# An antibody Fv against a U-box protein from Emiliania huxleyi

The binder covered a largely loop-built surface on a U-box domain-containing protein from Emiliania huxleyi. Nonpolar side chains and exposed backbone lay on one side of this patch, and a helical tryptophan and several arginines on the other. The effects described here come from a structural model, so both structures and outcomes are plausible predictions that no experiment has checked.

Target sequence: ERPTEHICPISLQRMIEPVIAADGRTYERTAIQEWFFRGRLDSPCTREQMPHRELVPNHALRVLIRDWAQ

Starting Fv: VH: QVQLVQSGAEVKKPGSSVKVSCRASGGNSKLIQVSWVRQAPGQGLEWMGGIHVVVQETHYAQKFQGRVTITADASTSTAYMELSSLRSEDTAVYYCARGNINPSKETGVLSYAMDYWGQGTLVTVSS VL: AIRMTQSPSSVSASVGDRVTITCRASQSINNFLAWYQQKPGKAPKLLIYSASSLWSGVPSRFSGSGSGTDFTLTISSLQPEDFATYYCQQNKTYPETFGPGTKVDIK

A model of the two together, with the target as the first chain:
């Protein structure tokens, strides 16, 4: 079955554009952006405050997710 | 309409372990987050811990750290709580509850709540 | 852990009375507070989330207010079916914590 690391902790769907947030965890870009837009800056997983809202693409995971469907 | 159905009552001896199950069914029965809350006779509600089902990440109240293990199986929509090294003080009703996130009606801020609860499982620890 | 307190511990009131229950957190929990109703022998039920947001199917006589550390649950006109114990619960940080409960008895 598909690794759970391919699933966004917020949307609960397979990620298309995985990004790393300030908590060191990977989310679907649109899901974590919605989380911030809806007034949360804490980690969806730990509830600890994040120091910033910057998101970094997780290129390696994107490839792994895409290639799994082969 | 989601229902959470828990395993039946148990009688245990001190020093043993108990594992309580919680299965979601009906409606959109996918388990996102599950919390375990206990209530000793005549007492209030006590949060034990919870699991984020997809990421399999657990958080425990410090009082239970090292004695409680919470797990979940997304394919069967079932969560489990195992409490080890039982003592008489662990006699309680153990509830599972589904965690969900909803926007505040006033501000739109995403907020957690335990929207559905299981029926409870009485665990009696006696010598 | 964030400690939650409730006042009063119990109250006896008549049908039609206004009942007010207070809940205090040991540190700010913003609006991340829920209220639950529990009848004897039954599992708790969600009444209010996010301090003031009424859950689906909950009668409008229930309302919640407050933010930060001080919160209130109000039953505007007590009904016979409102005899229960009421718990507040913070969910801003782990571990989540409950207040000790307030028992409401109908005279």
């Amino acid at each position: 079955e598909r690794p759970t690391e391919h699933i966004c902790p917020i949307s609960l769907q397979r990620m298309i554009e995985p990004v790393i947030a300030a908590d060191g965890r990977t989310y679907e870009r649109t899901a974590i952006q919605e989380w911030f837009f809806r007034g949360r800056l804490d980690s969806p997983c730990t509830r600890e405050q994040m120091p910033h809202r910057e998101l970094v693409p997780n290129h390696a995971l994107r490839v792994l997710i895409r290639d799994w469907a082969q | 309409q989601v229902q959470l159905v828990q395993s039946g009552a148990e009688v245990k001896k001190p020093g043993s372990s108990v594992k309580v199950s919680c299965r979601a069914s009906g409606g959109n029965s996918k388990l996102i987050q599950v919390s375990w809350v206990r209530q000793a006779p005549g007492q209030g509600l006590e949060w034990m811990g919870g699991i984020h089902v997809v990421v399999q990440e657990t958080h425990y109240a410090q009082k239970f750290q090292g004695r409680v293990t919470i797990t979940a199986d997304a394919s069967t929509s079932t969560a489990y709580m195992e409490l080890s090294s039982l003592r008489s003080e662990d006699t309680a009703v153990y509830y599972c509850a589904r965690g969900n996130i909803n926007p505040s009606k006033e501000t739109g801020v995403l907020s957690y709540a335990m929207d559905y609860w299981g029926q409870g499982t009485l665990v009696t620890v006696s010598s | 852990a964030i400690r939650m307190t409730q006042s009063p511990s119990s109250v006896s009131a008549s049908v039609g009375d206004r009942v007010t229950i207070t809940c205090r957190a040991s540190q700010s929990i913003n609006n991340f507070l829920a209220w639950y109703q529990q009848k004897p022998g039954k599992a708790p039920k969600l009444l209010i989330y996010s301090a003031s947001s009424l859950w689906s199917g909950v009668p409008s006589r229930f309302s919640g207010s407050g933010s930060g550390t001080d919160f209130t649950l109000t039953i505007s006109s007590l009904q016979p079916e409102d005899f229960a114990t009421y718990y507040c619960q913070q969910n801003k940080t782990y571990p989540e914590t409950f207040g000790p409960g307030t028992k409401v008895d109908i005279k």

Numbering runs sequentially along each chain rather than by an antibody scheme. Binder residues are marked heavy or light, and all others belong to the target.

At the start, heavy CDR-H1 and CDR-H2 covered the target's Ile7, Pro9, Leu12 and Cys45, and heavy Glu57 paired with Arg25. Heavy CDR-H3 lay against Trp35, light Phe32 against Arg40, and light CDR-L3 around Arg47. Each mutant was made from and compared with the best design so far, called the reference.

## Heavy Gly108→Trp and Ser111→Trp

Predicted affinity fell with these two mutations. The original small CDR-H3 residues had only grazed the target's Arg38 and Arg40, respectively. The mutant could not be placed reliably, so its contacts are unknown, although two indole rings may have crowded the loop.

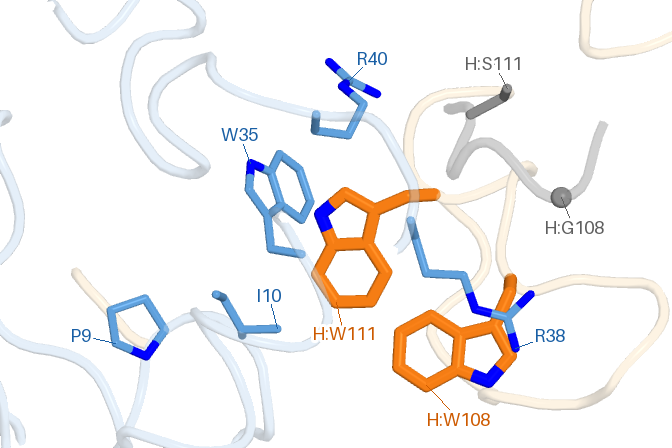
Heavy Gly108→Trp and Ser111→Trp, laid onto the reference pose near Trp35, Arg38 and Arg40, with old side chains gray, new ones orange and target residues blue. The close-ups each come from a single predicted structure, whose polar contacts are dashed; the discussion ignores those that don't recur across predictions.

## Heavy Leu31→Gln and Val55→Ala

This pair raised predicted affinity sharply and became the reference. Heavy Gln31 brushed Leu12, where leucine had made no steady contact. Heavy Val55 had rested on Pro9, whereas alanine only skimmed Pro9 and Cys45.

Nearby, heavy Val54 reached Pro9, heavy His52 hydrogen-bonded to the Cys45 backbone, and heavy Gln33 hydrogen-bonded to Arg47. A smaller residue may have let CDR-H2 settle closer, but neither mutation was tested alone here.

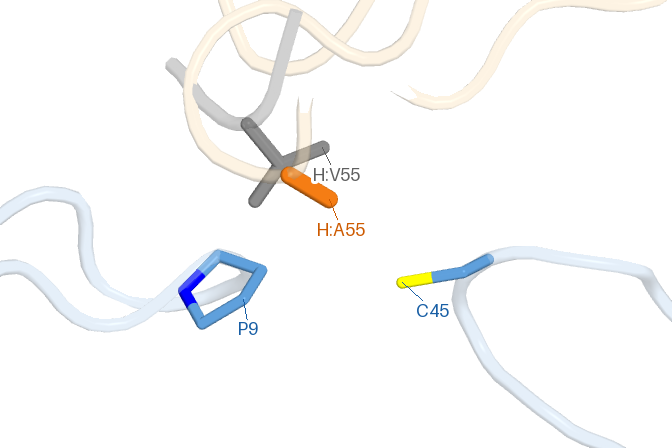
Heavy Val55→Ala beside the target's Pro9 and Cys45.

## Heavy Ile32→Leu and Gln33→Glu

Predicted affinity rose, and both mutations were carried forward. Heavy Leu32 covered Leu12 as isoleucine had, while heavy Glu33 turned the hydrogen bond to Arg47 into a salt bridge. Heavy His52 moved its hydrogen bond from the backbone of Cys45 to that of Pro9, and heavy Lys30 bonded to the Leu12 backbone. Charge pairing was a plausible source of the gain, though it was not isolated.

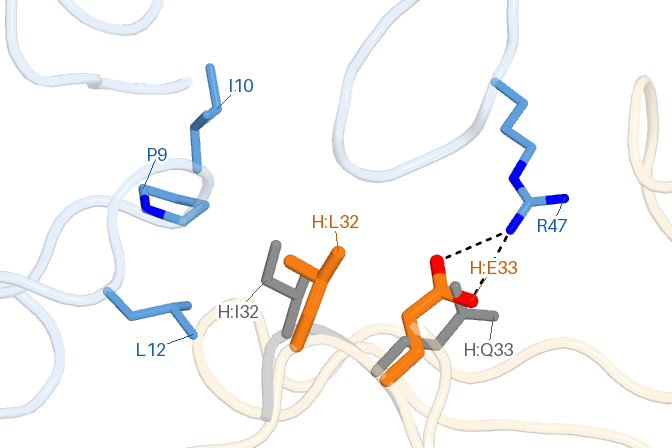
Heavy Ile32→Leu and Gln33→Glu with the target's Pro9, Ile10, Leu12 and Arg47.

## Heavy Tyr112→Arg

Arginine here lowered predicted affinity. The tyrosine had lain against Trp35, Arg40 and Arg47 and hydrogen-bonded to the Pro44 backbone. Its replacement formed a salt bridge with Asp42 but brought positive charge close to Arg40 and Arg47. The pose shifted, and heavy Lys30 and His52 lost their bonds to the target backbone. One ion pair apparently could not replace a well-fitted aromatic ring.

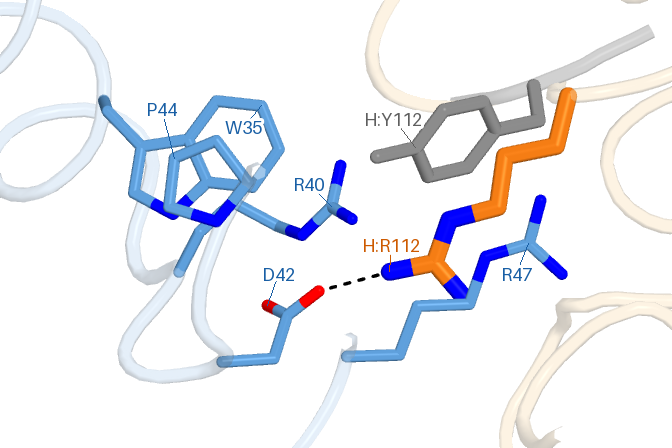
Heavy Tyr112→Arg among the target's Trp35, Arg40, Asp42, Pro44 and Arg47.

## Light Phe32→Leu

Predicted affinity dropped with leucine in this CDR-L1 position. Phenylalanine had rested against Arg40, which leucine scarcely reached, and heavy Leu110 and Tyr112 also lost their packing against that arginine. An aromatic face can stack with a guanidinium group, and this one probably held Arg40 in place for its neighbors.

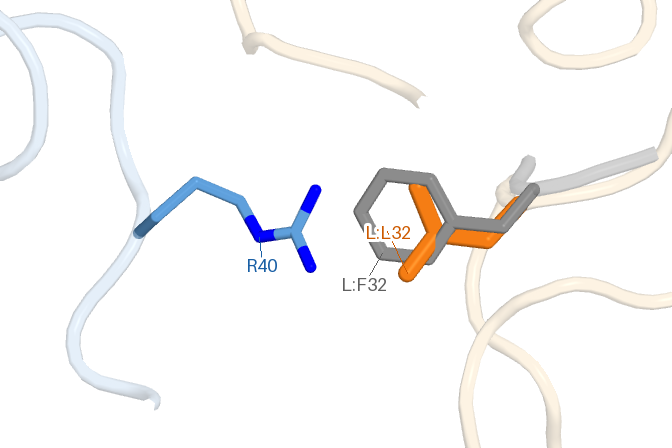
Light Phe32→Leu next to the target's Arg40.

## Heavy Gln31→Leu

Restoring the original leucine raised predicted affinity and gave a new reference. Both side chains made only glancing contact with Leu12, but heavy Lys30 gained a hydrogen bond to Gln13, suggesting an indirect effect through the loop. In hindsight, heavy Ala55 was the likelier source of the earlier paired gain.

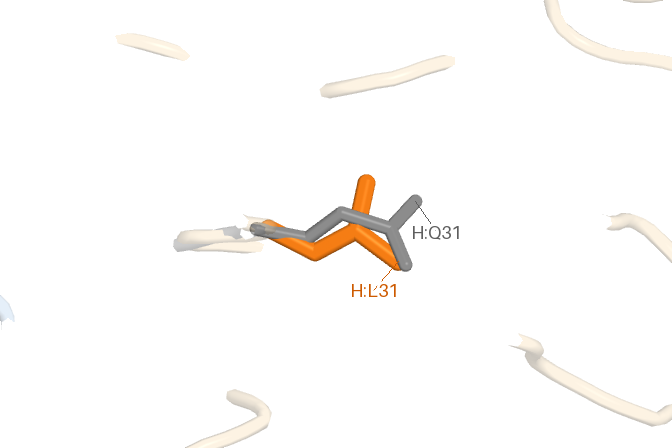
Heavy Gln31→Leu, with no target residue near enough to be drawn.

## Heavy Glu57→Val and light Glu96→Asp

Predicted affinity was essentially unchanged, and the reference stayed. Heavy Glu57 had paired with Arg25 and leaned on Thr46, while valine made only faint contact with these and Cys45. Light Asp96 preserved the salt bridge to Arg47, and heavy His52 regained contact with Cys45. The Arg25 bridge seemed dispensable, unless opposing effects had cancelled.

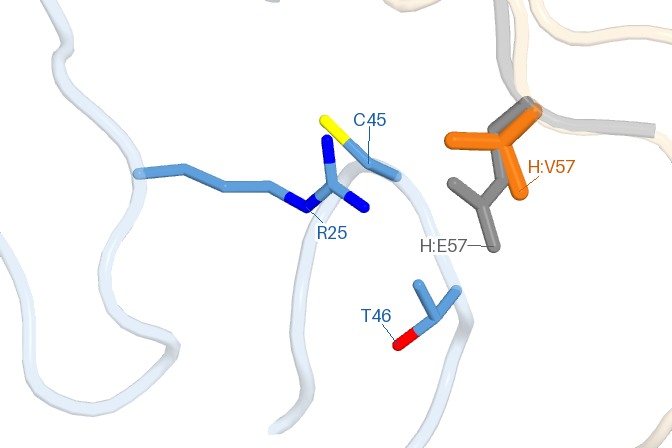
Heavy Glu57→Val near the target's Arg25, Cys45 and Thr46.

## Heavy Lys30→Trp and Val54→Trp

A steep fall in predicted affinity followed these mutations. Heavy Trp30 still touched Leu12 but lacked the lysine's hydrogen bonds to Gln13 and the Leu12 backbone. Heavy Trp54 kept Ile7 and Leu12 and reached Thr4, yet gave up Pro9. Either the lost polar bonds or a poor fit of the large rings could have been responsible.

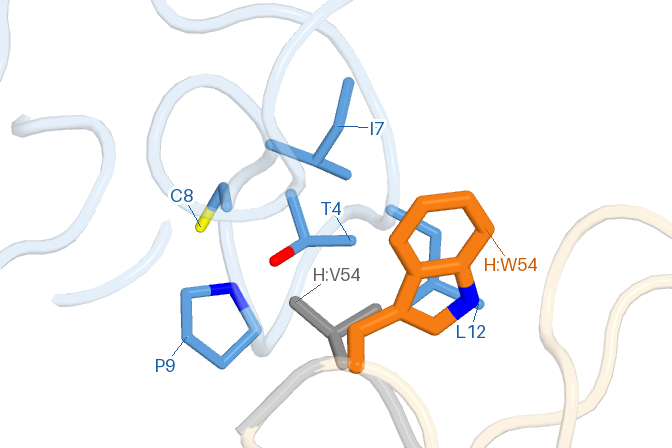
Heavy Val54→Trp with the target's Thr4, Ile7, Cys8, Pro9 and Leu12.

## Heavy His52→Tyr and light Phe32→Arg

This mutant's predicted affinity fell far below that of the reference. Heavy His52 had both touched Pro9 and hydrogen-bonded to its backbone, and light Phe32 had supported Arg40. The model found no dependable arrangement for the new complex. Tyrosine may have been too long for the histidine's place, and arginine would have faced a like charge, but their effects could not be separated.

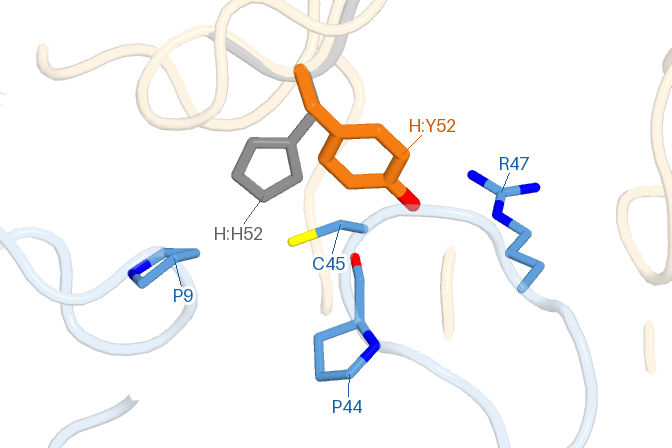
Heavy His52→Tyr, overlaid on the reference pose near the target's Pro9, Pro44, Cys45 and Arg47.

## Heavy Pro103→Arg

Predicted affinity declined on this substitution. Proline had just grazed Arg38, whereas arginine pressed against it, placing like charges together. Heavy Leu110 and Tyr112 lost their packing with Arg40, and heavy Lys30 its bond to Gln13. Repulsion may have contributed, as may the loss of proline's restraint on CDR-H3.

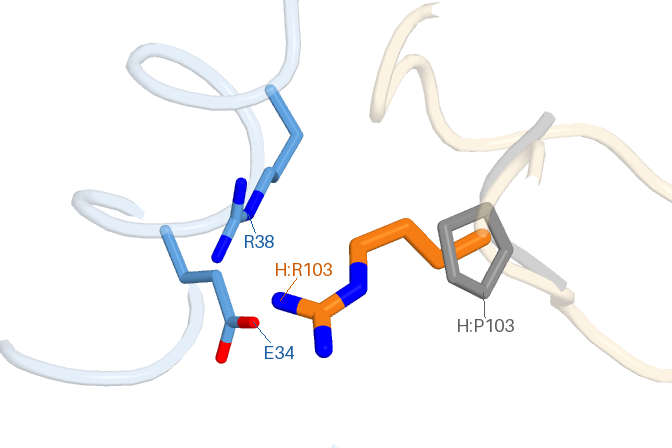
Heavy Pro103→Arg near the target's Glu34 and Arg38.

## Heavy Leu32→Arg and Glu33→Leu

Together these mutations lowered predicted affinity greatly. Heavy Arg32 kept the Leu12 contact and added a hydrogen bond to the Ile10 backbone, but heavy Leu33 hardly met Arg47, and the salt bridge was gone. Heavy His52 swung from Pro9 back to Cys45. The result fitted a preference for an acid at heavy position 33, without excluding harm from the new arginine.

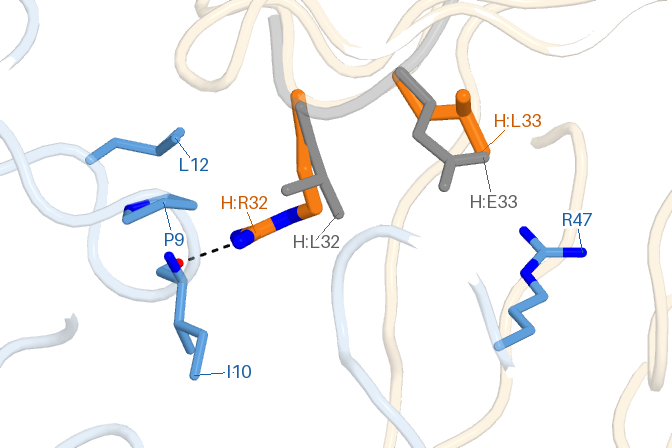
Heavy Leu32→Arg and Glu33→Leu with the target's Pro9, Ile10, Leu12 and Arg47.

## Heavy Ser111→Tyr

Tyrosine alone caused a large fall in predicted affinity. Like serine, it made only marginal contact with Arg40, so local contacts explained little. Farther away, heavy Lys30 loosened from Leu12 and Gln13, and heavy His52 lost its bond to Pro9. Taken with the earlier tryptophan mutant, this suggested that bulk here disturbed how the Fv sat.

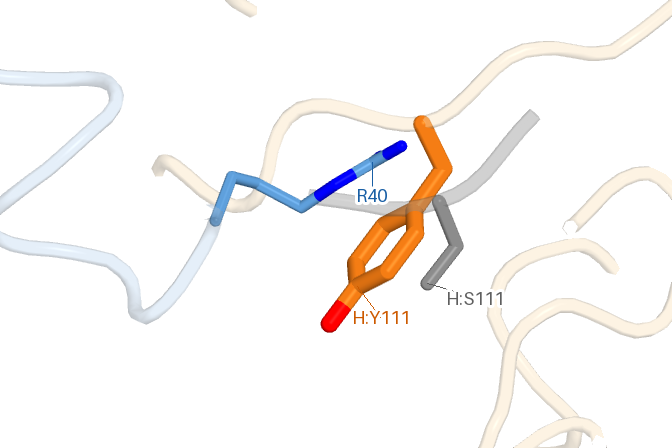
Heavy Ser111→Tyr beside the target's Arg40.

## Heavy Val54→Ile and Glu57→Val

Predicted affinity rose with this pair, which became the reference. Heavy Ile54 kept Ile7 and Pro9 while releasing Leu12. Heavy Val57 rested on Thr46 without the Arg25 salt bridge, and heavy His52 added contact with Cys45. Compact branched side chains apparently suited this surface. The earlier neutral mutant containing heavy Val57 hinted that isoleucine mattered, but it had also carried light Asp96.

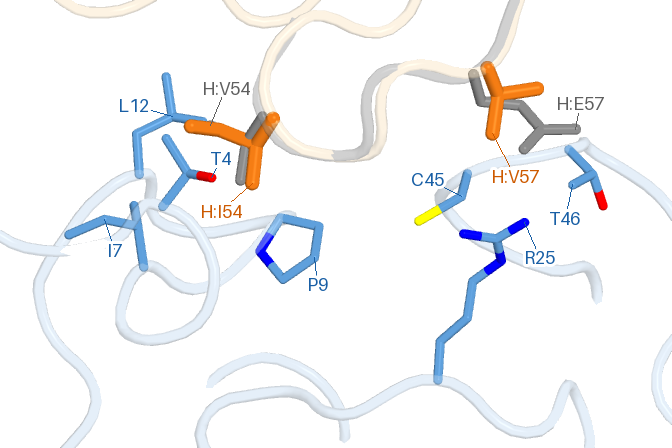
Heavy Val54→Ile and Glu57→Val facing the target's Ile7, Pro9, Leu12, Arg25, Cys45 and Thr46.

## Heavy Ala55→Trp and Pro103→Glu

These mutations sent predicted affinity sharply down. Heavy Trp55 spread from the alanine's Cys45 contact onto Pro9, Arg25 and Thr26, and heavy Glu103 formed a salt bridge with Arg38. However, heavy His52 lost its bond to Pro9, heavy Val57 left Thr46, and heavy Leu110 lost a backbone hydrogen bond to Arg38. Tryptophan may have displaced CDR-H2. Alternatively, since both charges at heavy position 103 had now appeared in weaker mutants, proline itself may have mattered.

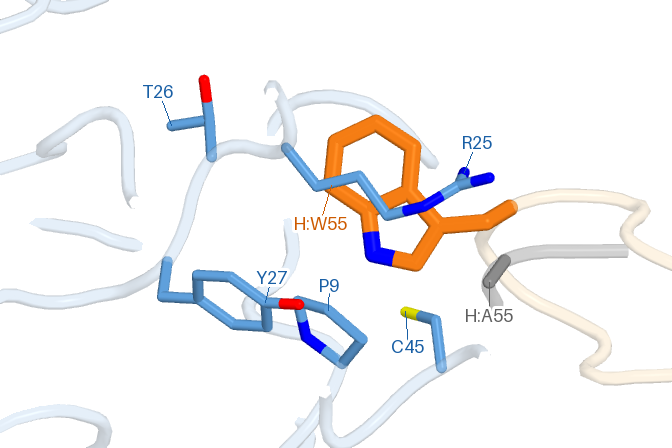
Heavy Ala55→Trp with the target's Pro9, Arg25, Thr26, Tyr27 and Cys45.

## Heavy Tyr112→Leu and light Phe32→Leu

With both rings replaced, predicted affinity fell. Heavy Leu112 only skimmed Trp35 and Arg47 and had no hydroxyl to offer the Pro44 backbone. Light Leu32 again made scant contact with Arg40, and heavy Leu110 lost its packing there. Hydrophobicity alone seemed insufficient, although the light mutation had already been unfavorable by itself.

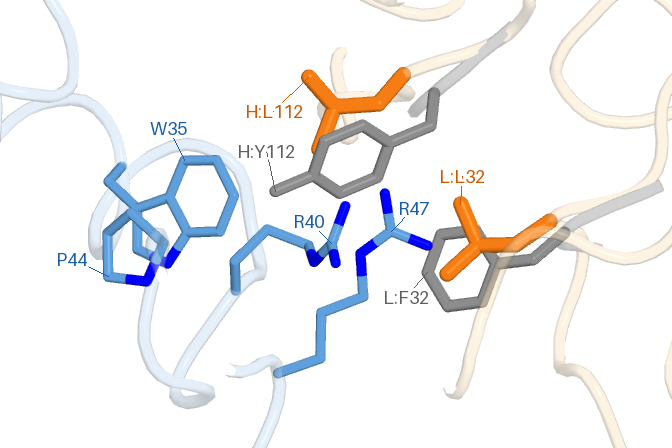
Heavy Tyr112→Leu and light Phe32→Leu around the target's Trp35, Arg40, Pro44 and Arg47.

## Heavy Tyr112→Thr and light Lys92→Ile

Predicted affinity fell markedly in this mutant. Of the tyrosine's partners, heavy Thr112 retained only Trp35. Light Lys92 had brushed Arg47, whereas light Ile92 and Asn91 now hydrogen-bonded to Arg40 through their backbones. Meanwhile, heavy Ile101 left Trp35, heavy Ile54 left Ile7, and heavy Leu110 lost its backbone bond to Arg38. Loss of the ring was a likely cause, though the light mutation could have contributed.

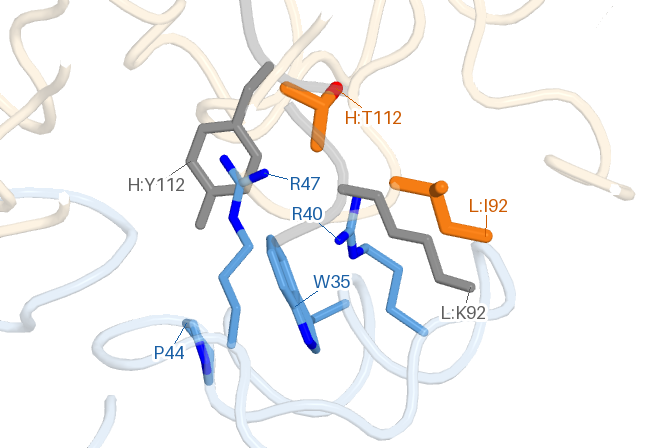
Heavy Tyr112→Thr and light Lys92→Ile near the target's Trp35, Arg40, Pro44 and Arg47.

## The resulting design

The best design was the reference established by heavy Val54→Ile and Glu57→Val, which also carried heavy Ile32→Leu, Gln33→Glu and Val55→Ala. Its predicted affinity was far above that of the starting Fv, and its interface was modelled with confidence.

Final Fv: VH: QVQLVQSGAEVKKPGSSVKVSCRASGGNSKLLEVSWVRQAPGQGLEWMGGIHVIAQVTHYAQKFQGRVTITADASTSTAYMELSSLRSEDTAVYYCARGNINPSKETGVLSYAMDYWGQGTLVTVSS VL: AIRMTQSPSSVSASVGDRVTITCRASQSINNFLAWYQQKPGKAPKLLIYSASSLWSGVPSRFSGSGSGTDFTLTISSLQPEDFATYYCQQNKTYPETFGPGTKVDIK

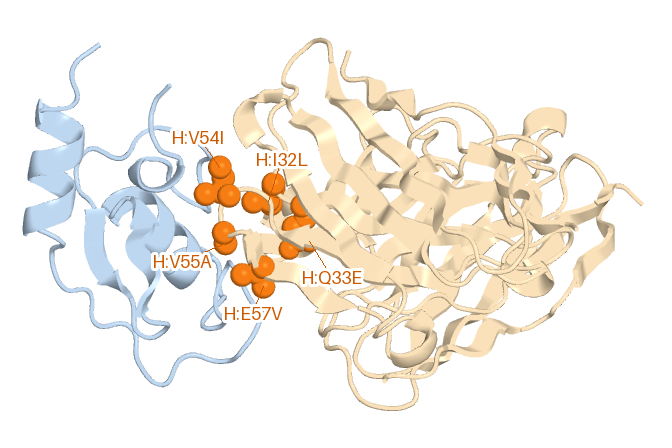
The final complex, with the target pale blue, the binder pale orange and side chains differing from the start as orange spheres.

## What this target asked of a binder

Around the target's arginines, the predictions favored acids and aromatic rings. Heavy Glu33 and light Glu96 paired with Arg47, which light Asn91 and Tyr94 also held. Light Phe32 supported Arg40, and heavy Tyr112 linked Trp35, Arg40, Arg47 and the Pro44 backbone, with heavy Ile101 and Leu110 adding nonpolar cover over Trp35.

Across Ile7, Pro9, Leu12, Cys45 and Thr46, they favored modest nonpolar side chains: heavy Leu32, Ile54, Ala55 and Val57. Heavy Lys30 and His52 supplied hydrogen bonds to the target backbone, and leucine was preferred to glutamine at heavy position 31.

The predictions argued against positive charge near the arginines, against replacing heavy Tyr112, heavy Pro103 or light Phe32, and against bulk at heavy position 111. Every mutant with an added tryptophan also fared worse, though none isolated it. New salt bridges did not rescue predicted affinity when established packing and backbone hydrogen bonds were lost.